Substitutions in a minibinder against a DUF1566 domain-containing protein from Colwelliaceae

Target sequence: MKFNSTLISVALAGSTFAFSAIAQVETIRGVGSTTQHCVYNVKGTADNQRFNISDDGQSVLDNKTGLTWARCDLGQAWSDEQGRCLGEQEEVNWLDAHKSAQSYTAGGHNDWRVPNIKELYSLVEERCAGPAMNTQVFPSTFYADIYFSSTINNLKATGDSAYAFFSRLGQIQSVSKDDLLKVKYVRD

Starting binder, 63 residues: MEYLTEEEEKELEDLLEAFLYAVEQGYPLRKSQIEILKTYKKMVKNKKYKKLIEKILEKAKKQ

Computed backbone of the complex, before any changes:
Amino acid sequence: MKFNSTLISVALAGSTFAFSAIAQVETIRGVGSTTQHCVYNVKGTADNQRFNISDDGQSVLDNKTGLTWARCDLGQAWSDEQGRCLGEQEEVNWLDAHKSAQSYTAGGHNDWRVPNIKELYSLVEERCAGPAMNTQVFPSTFYADIYFSSTINNLKATGDSAYAFFSRLGQIQSVSKDDLLKVKYVRD
Amino acid sequence: MEYLTEEEEKELEDLLEAFLYAVEQGYPLRKSQIEILKTYKKMVKNKKYKKLIEKILEKAKKQ
């Protein structure tokens, strides 16, 4: 079984940004480096074979669930020419995550929505961390991104919390709806 | 299974701190994460990281 830490999958599209991803993370965070760690003696659950990337690169069919995902996060768009998602990921509050879906048109579709927490969790790659996701299929997700779900935390009387997907370890945690988080849209 | 280089062990440190934080906050680890941690334990040479992994695994069992 090989440990995949020496295979840094950097999507190079002629941008110097890709060569510095580890160094930039260290600079932003100050100490250490952030590389996806995958172990191959753990059964993979989100291998490339599970997904069908559309011809225009804008969407991903998940053959296990039948769901279709936007390949890039809110604020970005897939570029075939550069082989990556271009633009900055937007961070928005919970209400604006839902409002922004109404104008999101990746792949020419107009029925994008905020996923529920079970849908986001279904994307976990069990053998990886930092993030616990397939980053070849979903290249926007980097290291420890946090994504809103549509699932409200009903255990709180105020209704001011929602569940979010913490991609670093593939965990579900409750967050404030006022937090500014990233969004990965899904459609049926 | 191959041992991690010193650089790879250093890269692992932030991930191990994230695991430690999760178990200290009471979040249960998935079975796959327990297996990942056991795999890392076999792959690190540095006693500092072995002890950190052992601490994480011990705290996870108390849940």

All structures and effects here are computed: a prediction, not an assay, decides each verdict.

1. With Leu4→Gln + Glu8→Ser in place, predicted binding was weaker than for the starting design, the first incumbent. Neither the binder's Leu4, in the opening loop, nor its Glu8, in helix 1, had made steady contact with the target. The mutant could not be placed reliably, and the contacts offered no explanation for the loss.

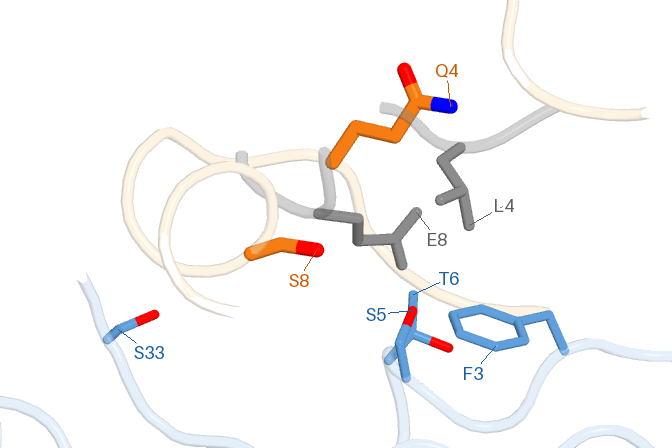
Leu4→Gln + Glu8→Ser overlaid on the incumbent's pose near target Phe3, Ser5, Thr6 and Ser33, with old side chains gray, new ones orange and target residues blue. Throughout, dashed lines are the polar contacts of just the one model drawn; the description keeps to bonds found in a majority of the models.

2. Predicted binding after Leu15→Tyr + Arg30→Glu deteriorated sharply, and no trustworthy pose emerged. Leu15, in helix 1, had packed against target His37 and Ala129. Arg30, in the loop between the first two helices, had formed a salt bridge with target Glu126 and hydrogen bonds to the backbone of target Leu169 and Gly170. Glutamate would set like charges together and tyrosine might crowd the leucine's site, so either could have been responsible.

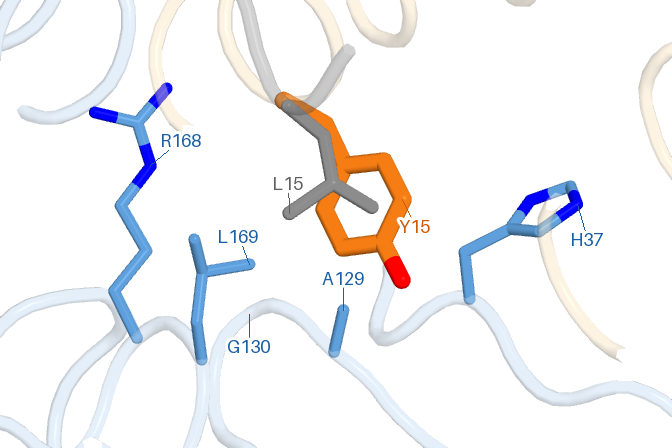
Leu15→Tyr with target His37, Ala129, Gly130, Arg168 and Leu169.

3. Leu15→Tyr + Glu35→Gly left the design a weaker binder in the prediction, again without a dependable pose. Glu35, in helix 2, had only grazed target Val42, but glycine can destabilize a helix. Both mutants carrying Tyr15 lost, which hinted that the site beside target His37 and Ala129 suited leucine better, although tyrosine was never tested alone.

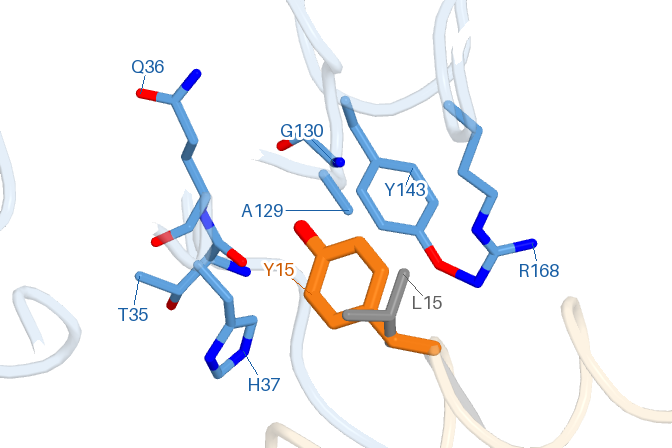
Leu15→Tyr overlaid on the incumbent's pose near target Thr35, His37, Ala129 and Arg168.

4. If Leu4→Ala + Glu8→Lys were made, binding would probably be compromised, according to the model. This mutant's position on the target was also uncertain. Since neither original residue had a lasting target contact, any effect of shrinking the leucine or reversing the charge may have been indirect.

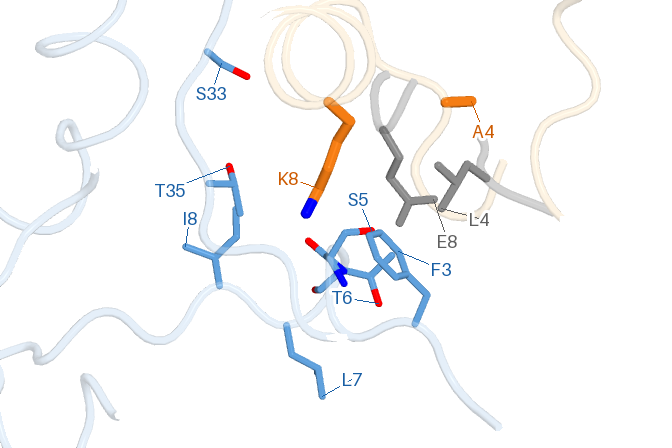
Leu4→Ala + Glu8→Lys overlaid on the incumbent's pose near target Phe3, Ser5, Thr6 and Thr35.

5. With Leu12→Gln + Gln33→Thr in place, computed binding was much weaker than for the incumbent, and the pose was unreliable. Leu12, in helix 1, had rested against target His37, while Gln33, in helix 2, had hydrogen-bonded to the backbone of target Leu169. Glutamine would make the first contact more polar, and threonine might be too short for the second.

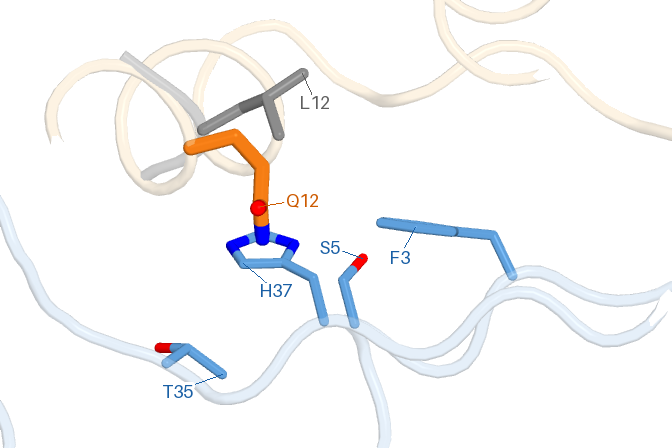
Leu12→Gln overlaid on the incumbent's pose near target Phe3, Ser5, Thr35 and His37.

6. Predicted binding after Gln25→Asn + Thr39→Ile improved, and this mutant became the incumbent. Binder position 25, in helix 1, had no steady target contact before or after. In helix 2, Thr39 had packed against target Val39 and hydrogen-bonded to target Asn41, whereas Ile39 lay against target Gln24 and Val25. The larger nonpolar side chain plausibly suited that surface, though the two substitutions were not separated. The gain came despite the loss of the salt bridge from binder Arg30 to target Glu126.

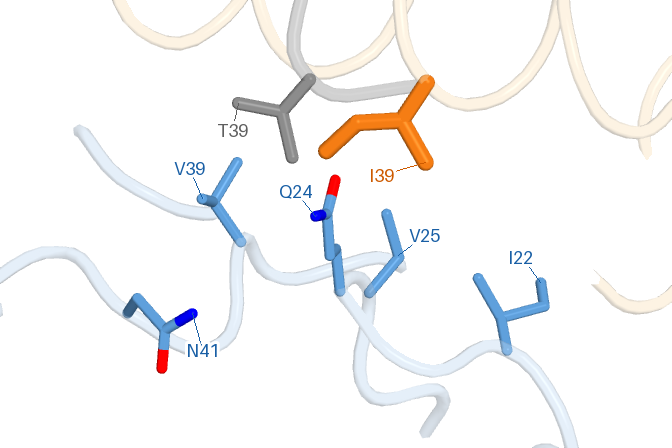
Thr39→Ile with target Gln24, Val25, Val39 and Asn41.

7. Ala18→Pro + Tyr40→Trp left the design a far weaker predicted binder, with no convincing placement. Ala18 had packed against target Arg168 and Leu169 from within helix 1, which proline would tend to distort. Tyr40, in helix 2, had contacted target Val25 and His37 and hydrogen-bonded to the latter. Tryptophan is bulkier and lacks the hydroxyl, so either substitution could have disrupted the fit.

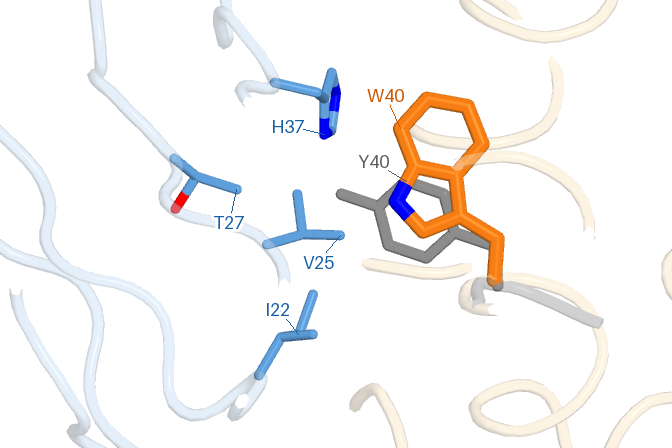
Tyr40→Trp overlaid on the incumbent's pose near target Ile22, Val25, Thr27 and His37.

8. If Glu11→Leu + Arg30→His were made, the prediction was that binding would be compromised. In helix 1, Glu11 had brushed target Thr35, and Leu11 made only light contact with target Ser33 and Thr35. His30 kept the arginine's backbone hydrogen bonds and its packing on target Glu126, and also reached target Tyr121 and Val124. Other contacts formed, while binder Ala18 lost target Leu169 and binder Ser32 lost its hydrogen bond to the backbone of target Glu126. These mixed changes did not clearly explain the result.

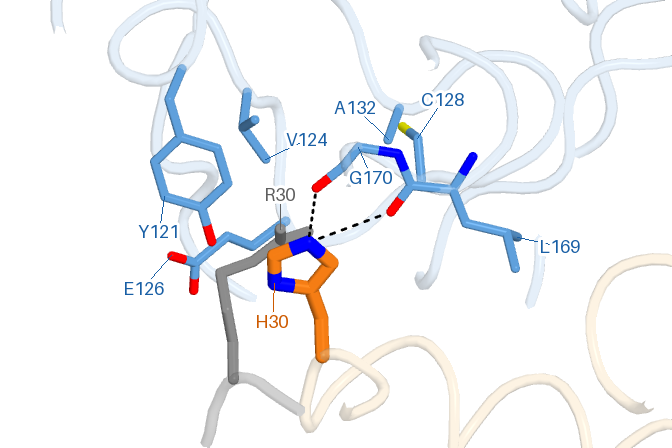
Arg30→His with target Tyr121, Val124, Glu126, Leu169 and Gly170.

9. With Ala18→Ile + Glu35→Asn in place, modelled binding was much weaker than for the incumbent, and the pose was in doubt. Glu35 had only skimmed target Gln24 and Val39, whereas Ala18 had sat against target Arg168 and Leu169. Isoleucine, like proline earlier, may have fitted poorly where a methyl group sufficed. Neither was tried alone, and asparagine could also have weakened helix 2.

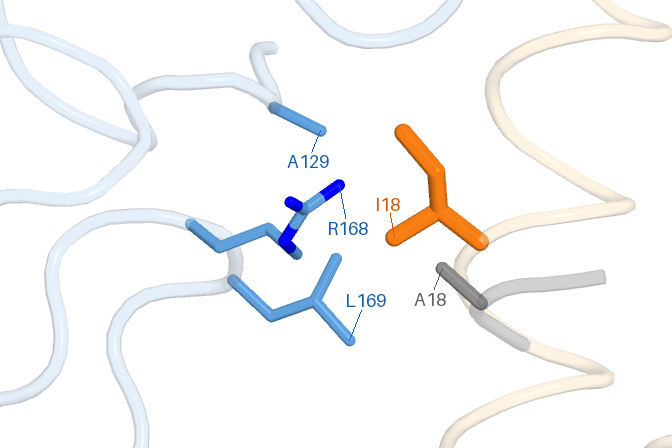
Ala18→Ile with target Ala129, Arg168 and Leu169.

10. Predicted binding after Arg30→Phe improved greatly, and this single mutant became the incumbent. Phe30 gave up the arginine's hydrogen bonds to the backbone of target Leu169 and Gly170, and packed against target Val124 as well as Glu126. Elsewhere, binder Tyr27 met target Gln171, Ser32 met target Val39, and Gln33 hydrogen-bonded to the backbone of target Cys128. The Ala18 and Ser32 contacts lost in mutant 8 disappeared here too, so they were apparently dispensable. The site seemed to favor a large nonpolar ring over charged or polar side chains.

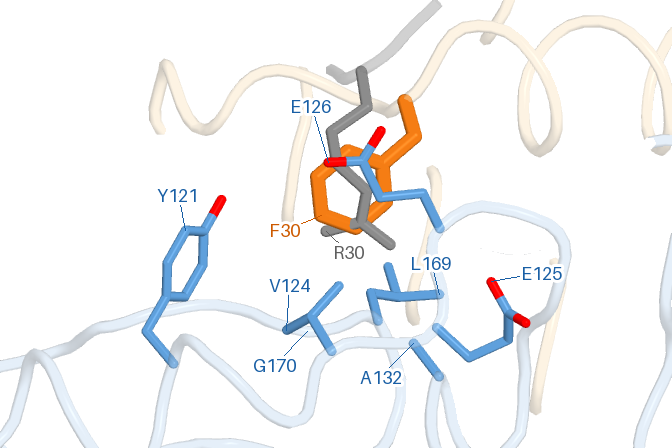
Arg30→Phe with target Tyr121, Val124, Glu126, Leu169 and Gly170.

11. Ala22→Pro + Phe30→Leu left the design a much weaker binder by prediction. Position 22 lightly touched target Leu169 and Gln171 with either residue, but proline may have strained helix 1. Leu30 kept target Glu126 and lost Val124, suggesting that it filled the site less well than the ring. Binder Tyr27 also lost target Gln171, and new contacts from binder Pro28, Ser32 and Gln33 did not compensate.

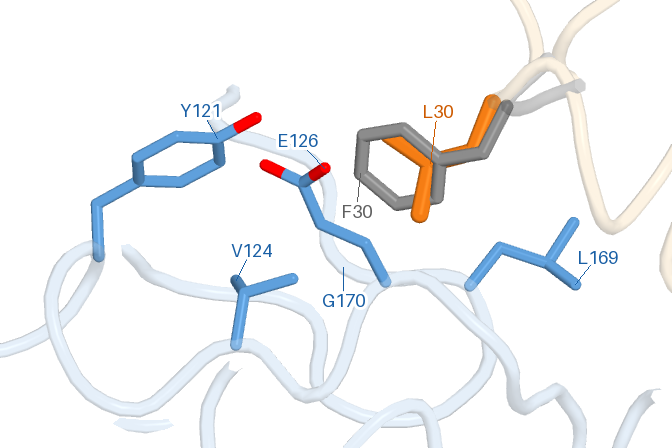
Phe30→Leu with target Tyr121, Val124, Glu126, Leu169 and Gly170.

12. If Lys45→Arg were made, computed binding would probably be almost untouched. Neither side chain at this binder loop position engaged the target steadily, and the positive charge was conserved. The incumbent kept Lys45.

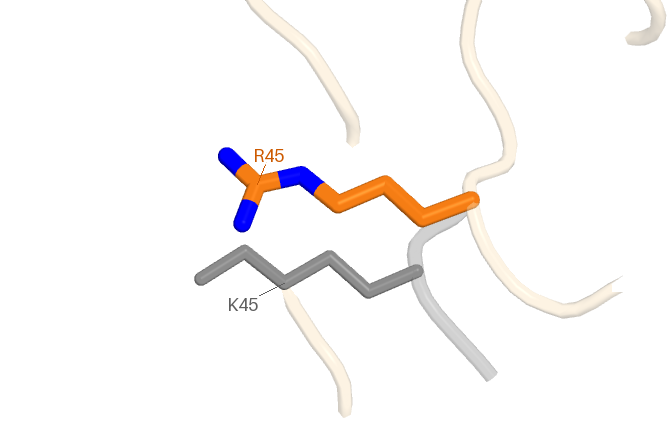
Lys45→Arg, with no target residue close enough to be drawn.

13. With Ser32→Gly + Met43→Gln in place, predicted binding was stronger than for the incumbent, and both substitutions were carried forward. In helix 2, Ser32 had packed against target Val39 and Arg127, whereas Gly32 only grazed these, Val42 and Glu126. Position 43, later in that helix, had no steady target contact in either design. Binder Phe30 gained packing on target Tyr121 and Gly170, and binder Glu35 gained a hydrogen bond to target Asn41. Removing the serine side chain may have let its neighbors settle closer, but Gln43 could also have contributed.

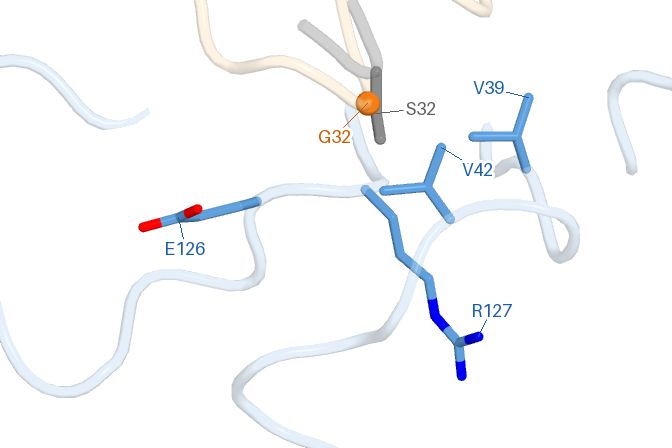
Ser32→Gly with target Val39, Val42, Glu126 and Arg127.

14. Predicted binding after Leu29→Gln + Phe30→Asn deteriorated. The loop residue Leu29 had no steady target contact, and Gln29 just reached target Gln171. Of the phenylalanine's target partners, Tyr121, Val124, Glu126 and Gly170, the small, polar Asn30 kept only Glu126. That lost packing was a plausible cause, though not an isolated one. Binder Gly32 gained a backbone hydrogen bond with target Glu126 and Gln33 packed against target Leu169, without making up the difference.

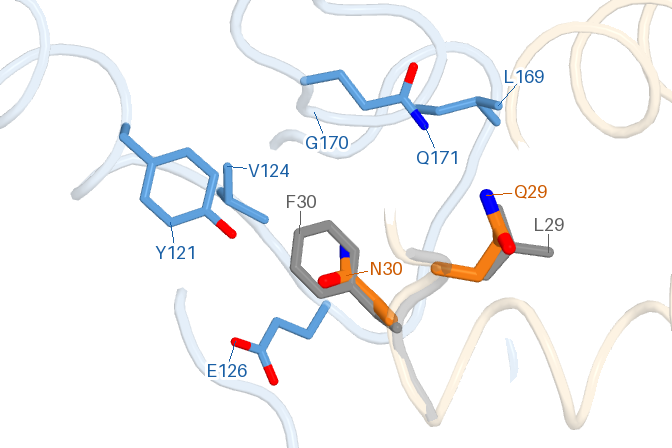
Leu29→Gln + Phe30→Asn with target Tyr121, Val124, Glu126, Gly170 and Gln171.

15. Ala22→Leu left the design about an equally good binder in the prediction. Leu22 packed against target Leu169 and Gln171, which alanine had scarcely reached, but binder Tyr27 lost its contact with target Gln171. The two changes may have cancelled, and the incumbent kept Ala22.

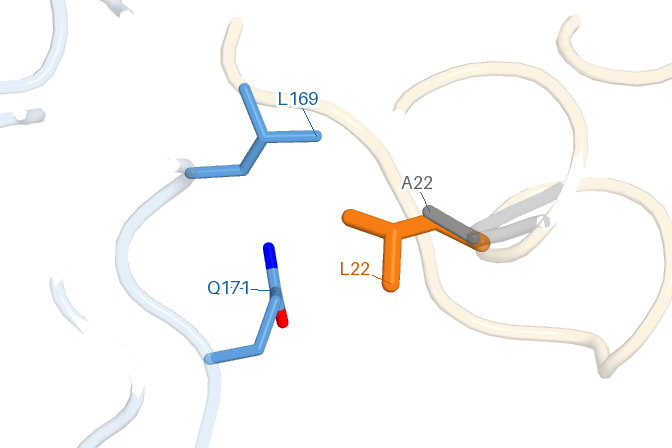
Ala22→Leu with target Leu169 and Gln171.

The best design overall was mutant 13, carrying Gln25→Asn + Arg30→Phe + Ser32→Gly + Thr39→Ile + Met43→Gln. Its interface was modelled with confidence, and its predicted binding was far stronger than the starting design's.

Final binder: MEYLTEEEEKELEDLLEAFLYAVENGYPLFKGQIEILKIYKKQVKNKKYKKLIEKILEKAKKQ

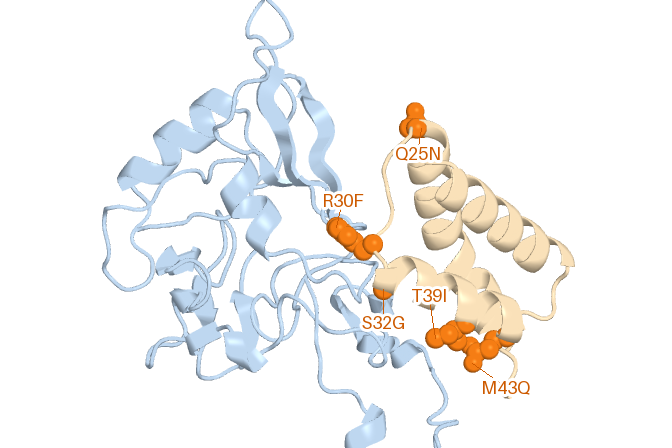
The final complex, with the target pale blue, the binder pale orange and side chains that differ from the start shown as orange spheres.

The predictions favored, most clearly, phenylalanine at binder position 30, against target Tyr121, Val124, Glu126 and Gly170. In helix 2 they favored nonpolar Ile39 against target Ala23, Gln24 and Val25, and a minimal side chain at position 32, though each arrived with a second substitution.

The rest of the modelled interface combined packing with polar contacts. Nonpolar binder residues covered the target, with Leu15 on His37 and Ala129, Ala18 on Arg168, Phe19 on Leu169, and Ile36 on Val25, His37, Val39 and Cys128. Binder Tyr27 lay on target Gln171 and Gln173, and Tyr40 on target Val25 and His37. Hydrogen bonds ran from binder Tyr40 to target His37, Gln33 to the backbone of target Cys128 and Leu169, and Glu35 to target Asn41, while binder Glu11 formed a salt bridge with target Arg29.

On evidence from paired substitutions, the predictions argued against proline in helix 1, extra bulk at binder positions 15, 18 and 40, shorter side chains at 33 and 35, and smaller or polar replacements for Phe30. They favored nonpolar packing at position 30 even at the cost of hydrogen bonds.